# Recognizing an acidic surface on a PilT domain protein

Carboxylates are costly to bury, because a binder that displaces their water must offer polar partners in return. The site on this PilT protein domain protein from Bacillota posed that problem for an antibody Fv, with acidic side chains interspersed among aliphatic ones. All structures and binding effects described here were computed, and none was measured in a laboratory.

Target sequence: MTQGYFLDTSVLFKRYIIETGSEAVNRLFDSEKEPLLFISTVTLPEVISNLRRLVDVDEVLTEEEFMALKATFLGDIGDGLLELVELTPDILLHSLEILSRQYVTPLDAIQLASALSLPEKPVFVCADQKLSRLAGEYGLPVLEPAH

Starting Fv: VH: EVQLQESGPSLVKPSQTLSLTCSVTGDSVDKHSYSWIRKFPGNKLEYMGYISKSGKTYYHPSLKSRISITRDTSKNQHYLQLSSVTTEDTATYYCANLDNYYWGEGTLVTVSA VL: DIVLTQSPATLSVTPGDSVSLSCRASQSVGKIFHWYQQKSHESPRLLIKYAKERASGIPSRFSGSGSGTDFTLSINSVETEDFGMYFCQQFNVGLLTFGGGTKLEIK

A model of the two together, with the target as the first chain:
């Protein structure tokens, strides 16, 4: 009955760093329908690393801003806005099968395998056309957050 | 105490290059990012760009072809150059350390024939 | 590009009044949203950071609220030193954007 969405890391990141596609992502968080929003547990270090890159490599964030964005992200988890999909041995094995059939990055394969592990098929929310097509081949409905 | 002071000509002719200096005391120009912001007549603020502590620069896309931000760590100064100015570039120019929210006093630059 | 629209453009009040200043974004903005005050012949001063956190030394009569597209700066019991310009500001990667400002003036 409640629609589930699995958010790829790059899509989730648009909630914390505003860019093209952020409106679509924020509509999911703000929806009165209160959809179930899923992320992998590996998404946690990915988001933190991407924020840290903006501080240390790109130098477009300050240390204070990094801490504020990190607190916002962890707060979204703590407030129950994001449901965590644990990285299980079954998900890892499925990701190996995906990686054996075609090249994708290890993290993308884990994201896809995590979405496929859910008892009811979620909408796979992804900004990368190649990963979106692959998710569709595995039977997931797909949403790309560009307008 | 950190203090930022803008200096440069108050009058620049159209088509010339506007050049401003920000002198910093109480901080080193390579320890924080430093920005330039301008306020137009009518009180509209525009972010122009910045120079990071490692010396990387970022410029607002609308100014990218005309703007240069540089620094001299030995003088503890950073600089704004804006080429090919028009009367629409008339504004009060501020340097700022937005990491710590320090702003200079601002300097009015008028572009007129 | 994100546009920040502040309303009203001018707000005329008597000292002691309580007021609210609005800033509306053309699309949702993230955590990095700030309010500045600029009095005549002064540089801008940070009032509220991250939409809701008073900056150091800012009196408790100032408060911020809102998220997403709608943000409010509230001043409870305006004092004579509060008259001036108020700006909202947001960040998206590589671009800071300011609102057009609200002038708070004596009635």
């Amino acid at each position: 009955m409640t629609q589930g969405y699995f958010l790829d890391t790059s899509v989730l990141f648009k909630r914390y760093i505003i860019e093209t596609g952020s409106e679509a992502v924020n509509r999911l968080f703000d929806s009165e329908k209160e959809p179930l929003l899923f992320i992998s547990t590996v998404t946690l270090p990915e988001v933190i690393s991407n924020l840290r890159r903006l501080v240390d490599v790109d130098e477009v964030l300050t240390e204070e801003e990094f801490m504020a964005l990190k607190a916002t992200f962890l707060g979204d988890i703590g407030d129950g806005l994001l449901e965590l999909v644990e990285l299980t041995p079954d998900i890892l094995l499925h990701s190996l099968e995906i990686l054996s059939r075609q090249y994708v990055t290890p993290l993308d394969a884990i994201q896809l395998a995590s979405a496929l592990s859910l008892p009811e098929k979620p909408v796979f929310v992804c900004a990368d056309q190649k990963l979106s097509r692959l998710a569709g081949e595995y039977g997931l409905p797909v949403l790309e957050p560009a307008h | 105490e950190v203090q930022l002071q803008e200096s440069g000509p108050s009058l620049v002719k159209p088509s010339q290059t506007l050049s401003l200096t920000c002198s910093v005391t109480g901080d080193s120009v390579d320890k924080h990012s430093y920005s330039w912001i301008r306020k137009f007549p009518g009180n509209k603020l525009e972010y122009m760009g910045y120079i990071s502590k490692s010396g990387k620069t970022y410029y607002h896309p609308s100014l990218k072809s005309r703007i240069s931000i540089t620094r001299d760590t030995s003088k503890n100064q950073h600089y704004l150059q804006l080429s090919s100015v028009t009367t629409e570039d008339t504004a009060t120019y501020y340097c700022a350390n937005l990491d710590n929210y320090y702003w200079g006093e601002g300097t009015l630059v008028t572009v007129s024939a | 590009d994100i546009v920040l629209t502040q309303s009203p453009a001018t707000l005329s009040v008597t000292p002691g009044d309580s007021v609210s200043l609005s800033c509306r974004a053309s699309q949702s903005v993230g955590k990095i949203f700030h309010w500045y005050q600029q009095k005549s012949h002064e540089s801008p001063r940070l009032l509220i950071k991250y939409a809701k956190e008073r900056a150091s030394g800012i009196p408790s009569r100032f408060s911020g609220s809102g998220s997403g597209t709608d943000f409010t700066l509230s001043i409870n019991s305006v004092e004579t030193e509060d008259f001036g310009m108020y700006f909202c500001q947001q960040f998206n990667v590589g671009l800071l954007t300011f609102g057009g400002g609200t002038k708070l003036e004596i009635k």

The site included a stretch from Val57 to Thr62, an adjoining helix bearing Glu64, Glu65, Ala68 and Leu69, and a patch around Ile17 and Ile18. Binder residues are marked heavy or light and numbered sequentially along each chain; unmarked residues belong to the target. Each change was made to the incumbent, the best design up to that point.

## 1. Heavy p.Tyr50Trp

Heavy Tyr50, in CDR-H2, formed a hydrogen bond with the backbone of Glu59. Tryptophan was predicted to leave binding essentially unchanged, and the starting design remained the incumbent. The indole lay against Val60, so nonpolar contact may have offset the lost bond.

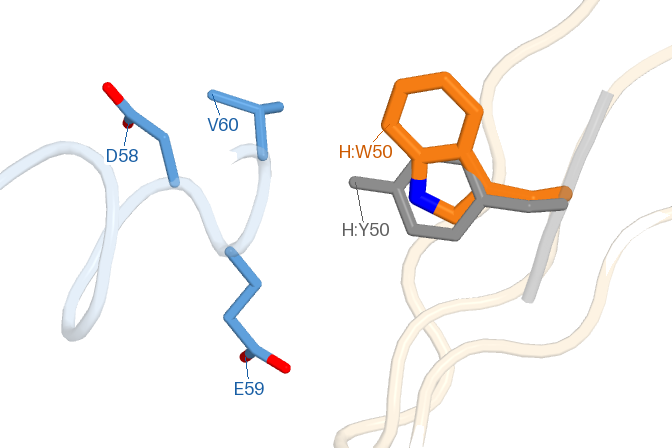
Heavy p.Tyr50Trp beside Asp58, Glu59 and Val60, with the old side chain gray, the new one orange and target residues blue. Only one of the repeated predictions is pictured each time, with dashes for its possible hydrogen bonds; the text goes by what most predictions agree on, which may be fewer bonds.

## 2. Heavy p.Tyr101Asp

Heavy Tyr101, in CDR-H3, was hydrogen-bonded to Glu64. The binder bearing aspartate performed much like the incumbent in prediction and was not kept. The new residue found no lasting contact, and light Tyr50 also lost its bond to Glu64. Neither bond appeared decisive here.

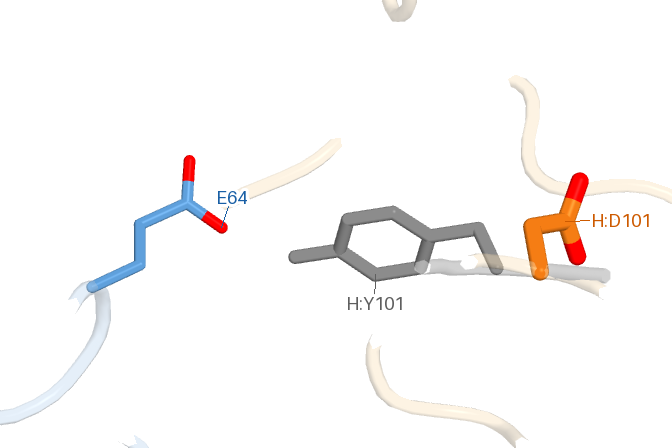
Heavy p.Tyr101Asp near Glu64.

## 3. Heavy p.Tyr50Ile

This change replaced the tyrosine bonded to the Glu59 backbone with a branched aliphatic residue. Predicted binding improved, and the variant became the incumbent. Isoleucine made no persistent target contact, so contacts did not explain the gain. Since tryptophan had brought no benefit, a smaller side chain may have let neighboring residues settle more favorably.

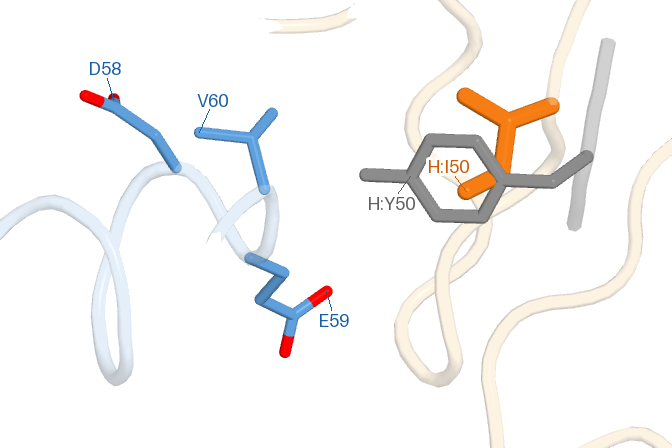
Heavy p.Tyr50Ile beside Asp58, Glu59 and Val60.

## 4. Light p.Ile32Met

Light Ile32, in CDR-L1, rested against Glu65 and Leu69. Relative to the incumbent, methionine made the predicted interaction weaker and was rejected.

It touched the same residues, but the surroundings shifted. Light Phe91 reached Glu65 and light Asn92 bonded to the Ile18 backbone, while light Ser28 lost Asn26 and light Lys31 lost Ala68. The longer, more flexible chain may have disturbed the seating of CDR-L1.

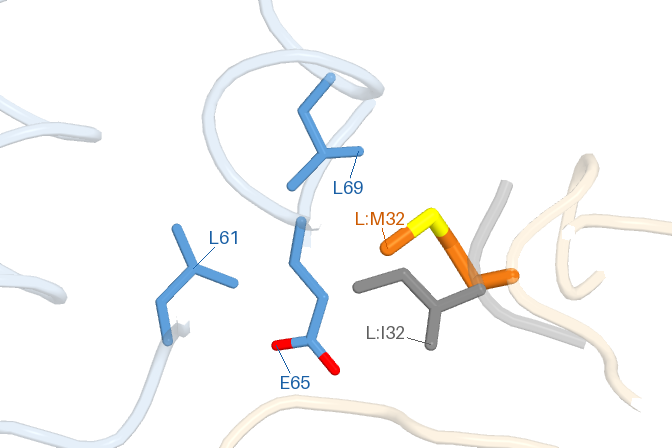
Light p.Ile32Met among Leu61, Glu65 and Leu69.

## 5. Heavy p.Ser54Asp

Heavy Ser54, in CDR-H2, hydrogen-bonded to Glu59 through both backbone and side chain. Introducing aspartate gave far looser predicted binding, and serine stayed. No reliable bound arrangement emerged. The change probably replaced a hydrogen-bond donor with a charge that repelled the glutamate.

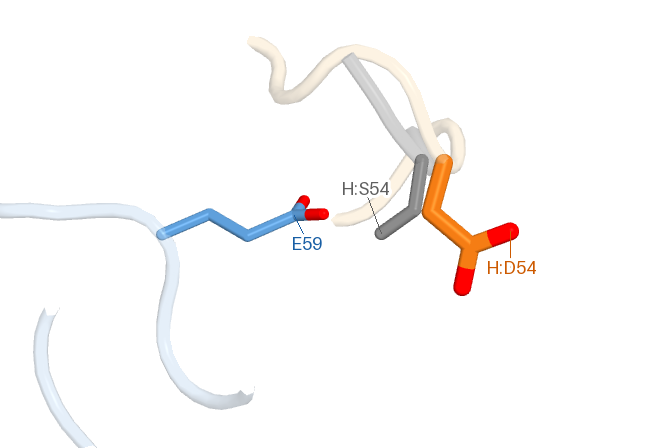
Heavy p.Ser54Asp near Glu59, with the variant superimposed on the earlier design's pose.

## 6. Light p.Tyr50Lys

Light Tyr50, in CDR-L2, hydrogen-bonded to Glu64 and lay against Glu64, Glu65 and Ala68. For predicted binding, lysine was severely detrimental and was discarded. The complex could not be modelled with confidence. A positive charge might seem suited to these glutamates, but it apparently could not replace the ring's broad contact with the helix.

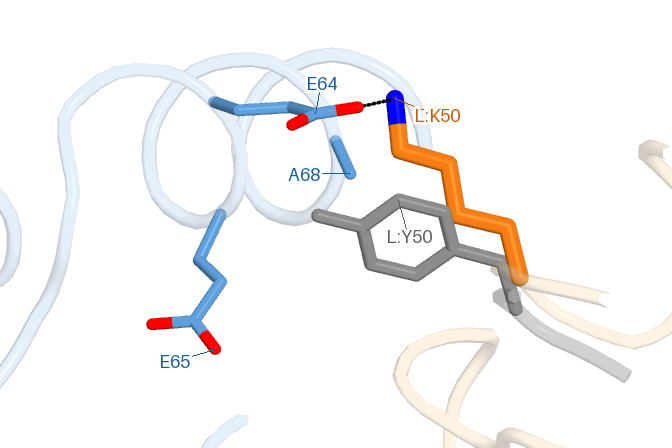
Light p.Tyr50Lys beside Glu64, Glu65 and Ala68.

## 7. Heavy p.Tyr58Leu

In the incumbent, heavy Tyr58 of CDR-H2 bonded to the Asp58 backbone and leaned against Val60. Leucine was predicted to weaken binding and was not retained. Shorter and without a hydroxyl, it kept neither contact, which probably accounted for the loss.

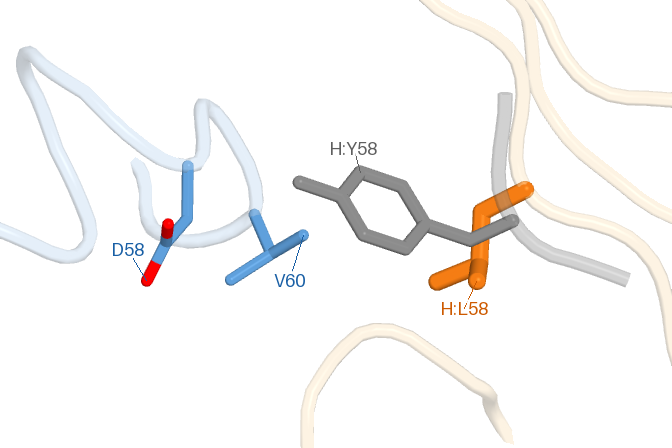
Heavy p.Tyr58Leu near Asp58 and Val60.

## 8. Heavy p.Tyr101Met

Heavy Tyr101 now only grazed Glu64. The binder bearing methionine roughly matched the incumbent's predicted performance and did not replace it.

Methionine had no stable target contact. Heavy Ser33 gained a bond to the Glu59 backbone and heavy Leu98 met Val60 and Thr62, whereas heavy Tyr58 lost its Asp58 bond and heavy Asp99 left Thr62. Tolerance of both aspartate and methionine suggested that this position contributed little.

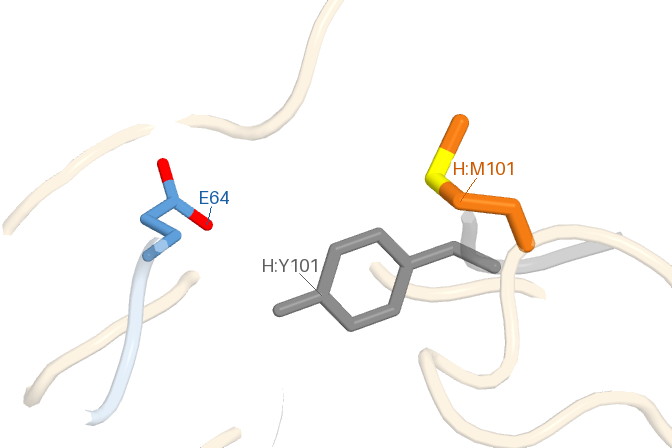
Heavy p.Tyr101Met near Glu64.

## 9. Light p.Val29Tyr

Light Val29, in CDR-L1, made marginal contact with Ile18. With tyrosine, predicted binding deteriorated, and the incumbent stood. The ring settled against Ile18 and light Phe91 reached Glu65, but light Lys31 lost Ala68. As in trial 4, a change in this loop may have pulled it away from the helix.

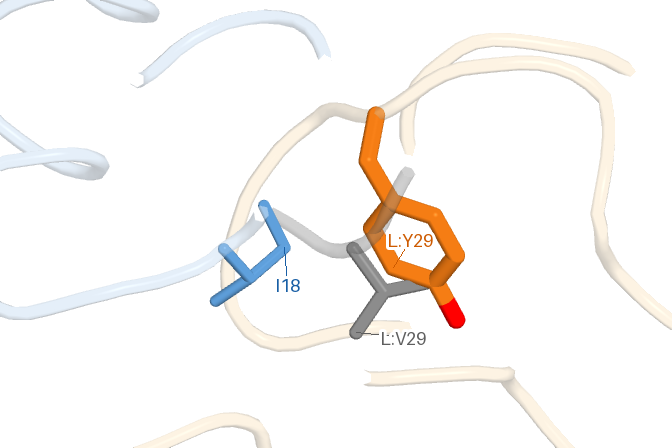
Light p.Val29Tyr beside Ile18.

## 10. Heavy p.Tyr58Met

Methionine was tried in place of the heavy-chain tyrosine that engaged the Asp58 backbone and Val60. The predicted interaction was weaker than the incumbent's, so tyrosine remained. Methionine merely brushed Val60. Together with the leucine result, this suggested that hydrophobicity could not substitute for a ring tipped with a hydroxyl.

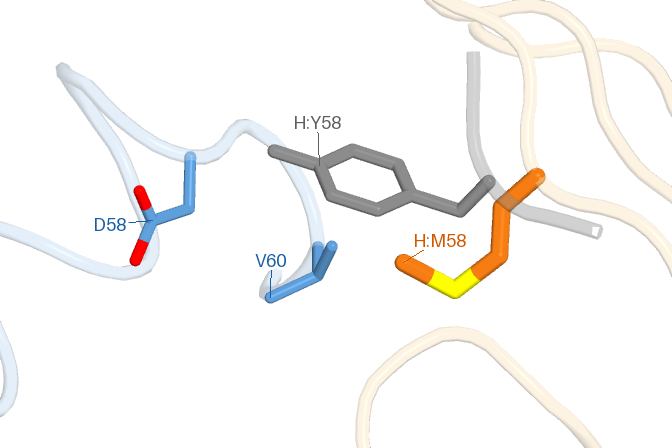
Heavy p.Tyr58Met near Asp58 and Val60.

## 11. Heavy p.Asp99Val

Heavy Asp99, in CDR-H3, sat against Thr62. When valine was introduced, predicted binding became much looser, and the change was dropped. No dependable model of the complex resulted. The modest original contact did not explain so large a loss; aspartate may have supported a loop conformation that β-branched valine disfavored.

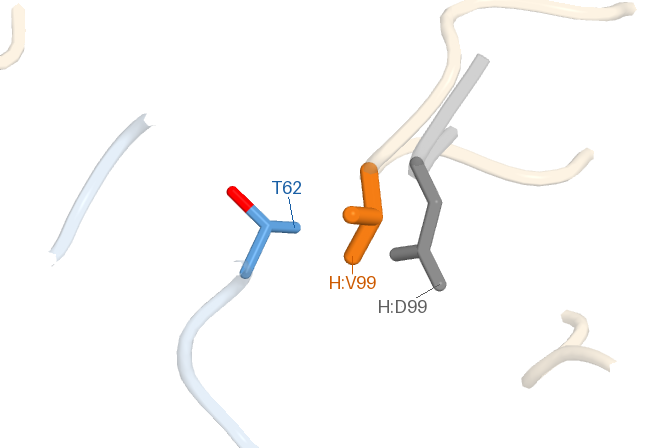
Heavy p.Asp99Val near Thr62, with the variant superimposed on the earlier design's pose.

## 12. Light p.Tyr50Asn

Asparagine replaced the light-chain tyrosine that bonded to Glu64 and also covered Glu65 and Ala68. The change was strongly detrimental to predicted binding and was set aside. The binder's placement was again uncertain. Asparagine and lysine can both donate hydrogen bonds, so their shared failure pointed to the aromatic ring as the likely requirement.

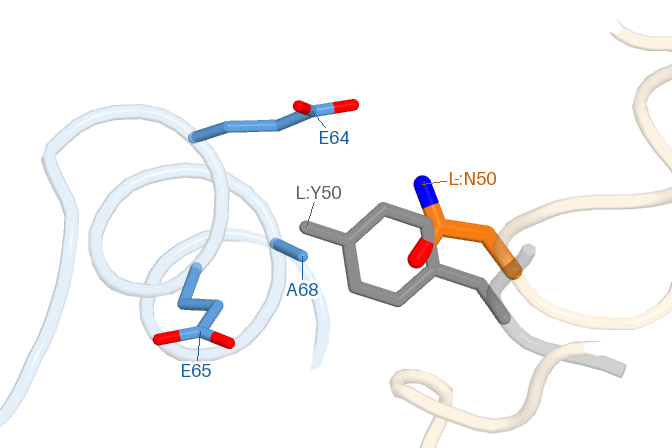
Light p.Tyr50Asn beside Glu64, Glu65 and Ala68.

## 13. Heavy p.Ser33Arg

Heavy Ser33, in CDR-H1, scarcely reached Glu59. Arginine was predicted to leave binding about the same and was not carried forward.

It nevertheless formed a salt bridge with Glu65, touched Val60 and bonded to that residue's backbone, while light Asn92 gained a bond to the Ile18 backbone. The cost of desolvating and ordering the arginine may have cancelled these gains.

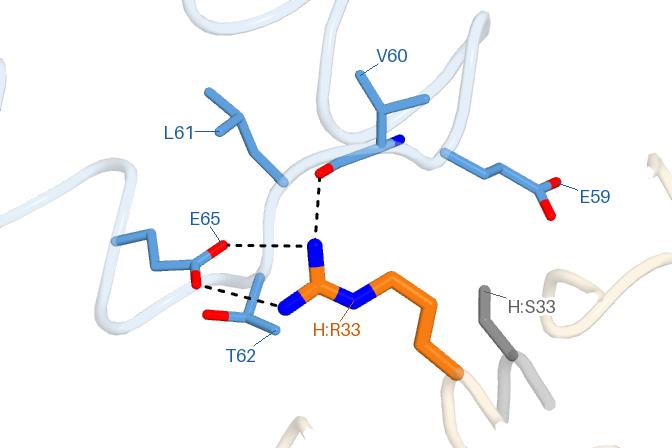
Heavy p.Ser33Arg among Glu59, Val60, Leu61, Thr62 and Glu65.

## 14. Heavy p.Leu98Arg

Heavy Leu98, in CDR-H3, had no consistent contact with the target. The binder bearing arginine was predicted to outperform the incumbent and took its place.

Arginine formed a salt bridge with Glu65, bonded to the Val60 backbone and lay along Thr62, although light Ile2 lost Ile18. Heavy Arg33 had found the same polar partners without benefit, so the approach from CDR-H3 may have offered better geometry.

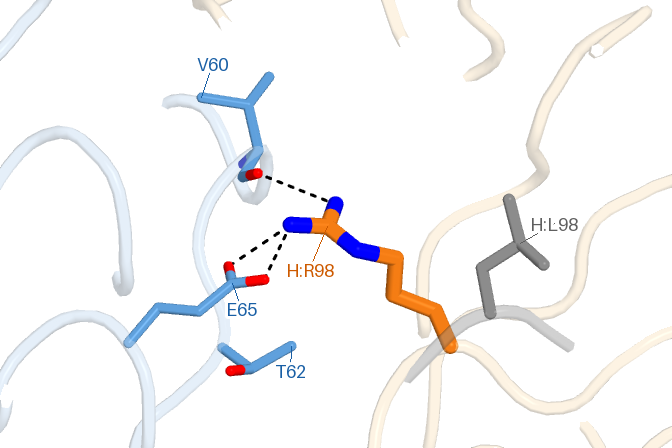
Heavy p.Leu98Arg beside Val60, Thr62 and Glu65.

## The resulting design

The best design combined heavy p.Tyr50Ile and heavy p.Leu98Arg. Its interface was modelled with confidence, and its predicted binding was far better than that of the starting Fv.

Final Fv: VH: EVQLQESGPSLVKPSQTLSLTCSVTGDSVDKHSYSWIRKFPGNKLEYMGIISKSGKTYYHPSLKSRISITRDTSKNQHYLQLSSVTTEDTATYYCANRDNYYWGEGTLVTVSA VL: DIVLTQSPATLSVTPGDSVSLSCRASQSVGKIFHWYQQKSHESPRLLIKYAKERASGIPSRFSGSGSGTDFTLSINSVETEDFGMYFCQQFNVGLLTFGGGTKLEIK

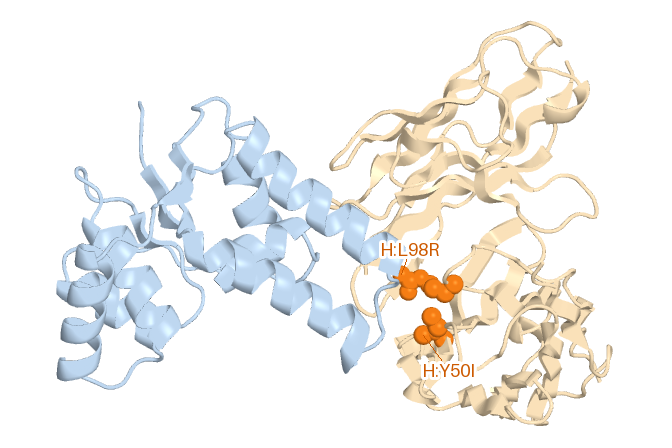
The whole final complex, with the target pale blue, the binder pale orange and side chains that differ from the start shown as orange spheres.

## What the site asked of a binder

The predictions favored hydrogen-bond donors and aromatic rings in particular places. Heavy Ser52 and heavy Ser54 supplied hydroxyls to Glu59, heavy Tyr58 engaged Asp58 and Val60, and heavy Arg98 linked the Val60 backbone to Glu65. Light Tyr50 covered the helix at Glu64, where light Lys49 formed a salt bridge. Heavy Asp99 was worth preserving, and isoleucine was preferred to the aromatic residues at heavy position 50. Light Phe91 and light Val93 provided nonpolar cover for Leu61, Val60 and Ile17, though neither was varied.

The predictions disfavored an acid facing Glu59 from heavy position 54, valine at heavy position 99, loss of the ring at light position 50 or heavy position 58, and longer or bulkier side chains at light positions 29 and 32. Heavy position 101 was tolerant. Positive charge alone was insufficient on this acidic surface, and its predicted value depended on where it was placed.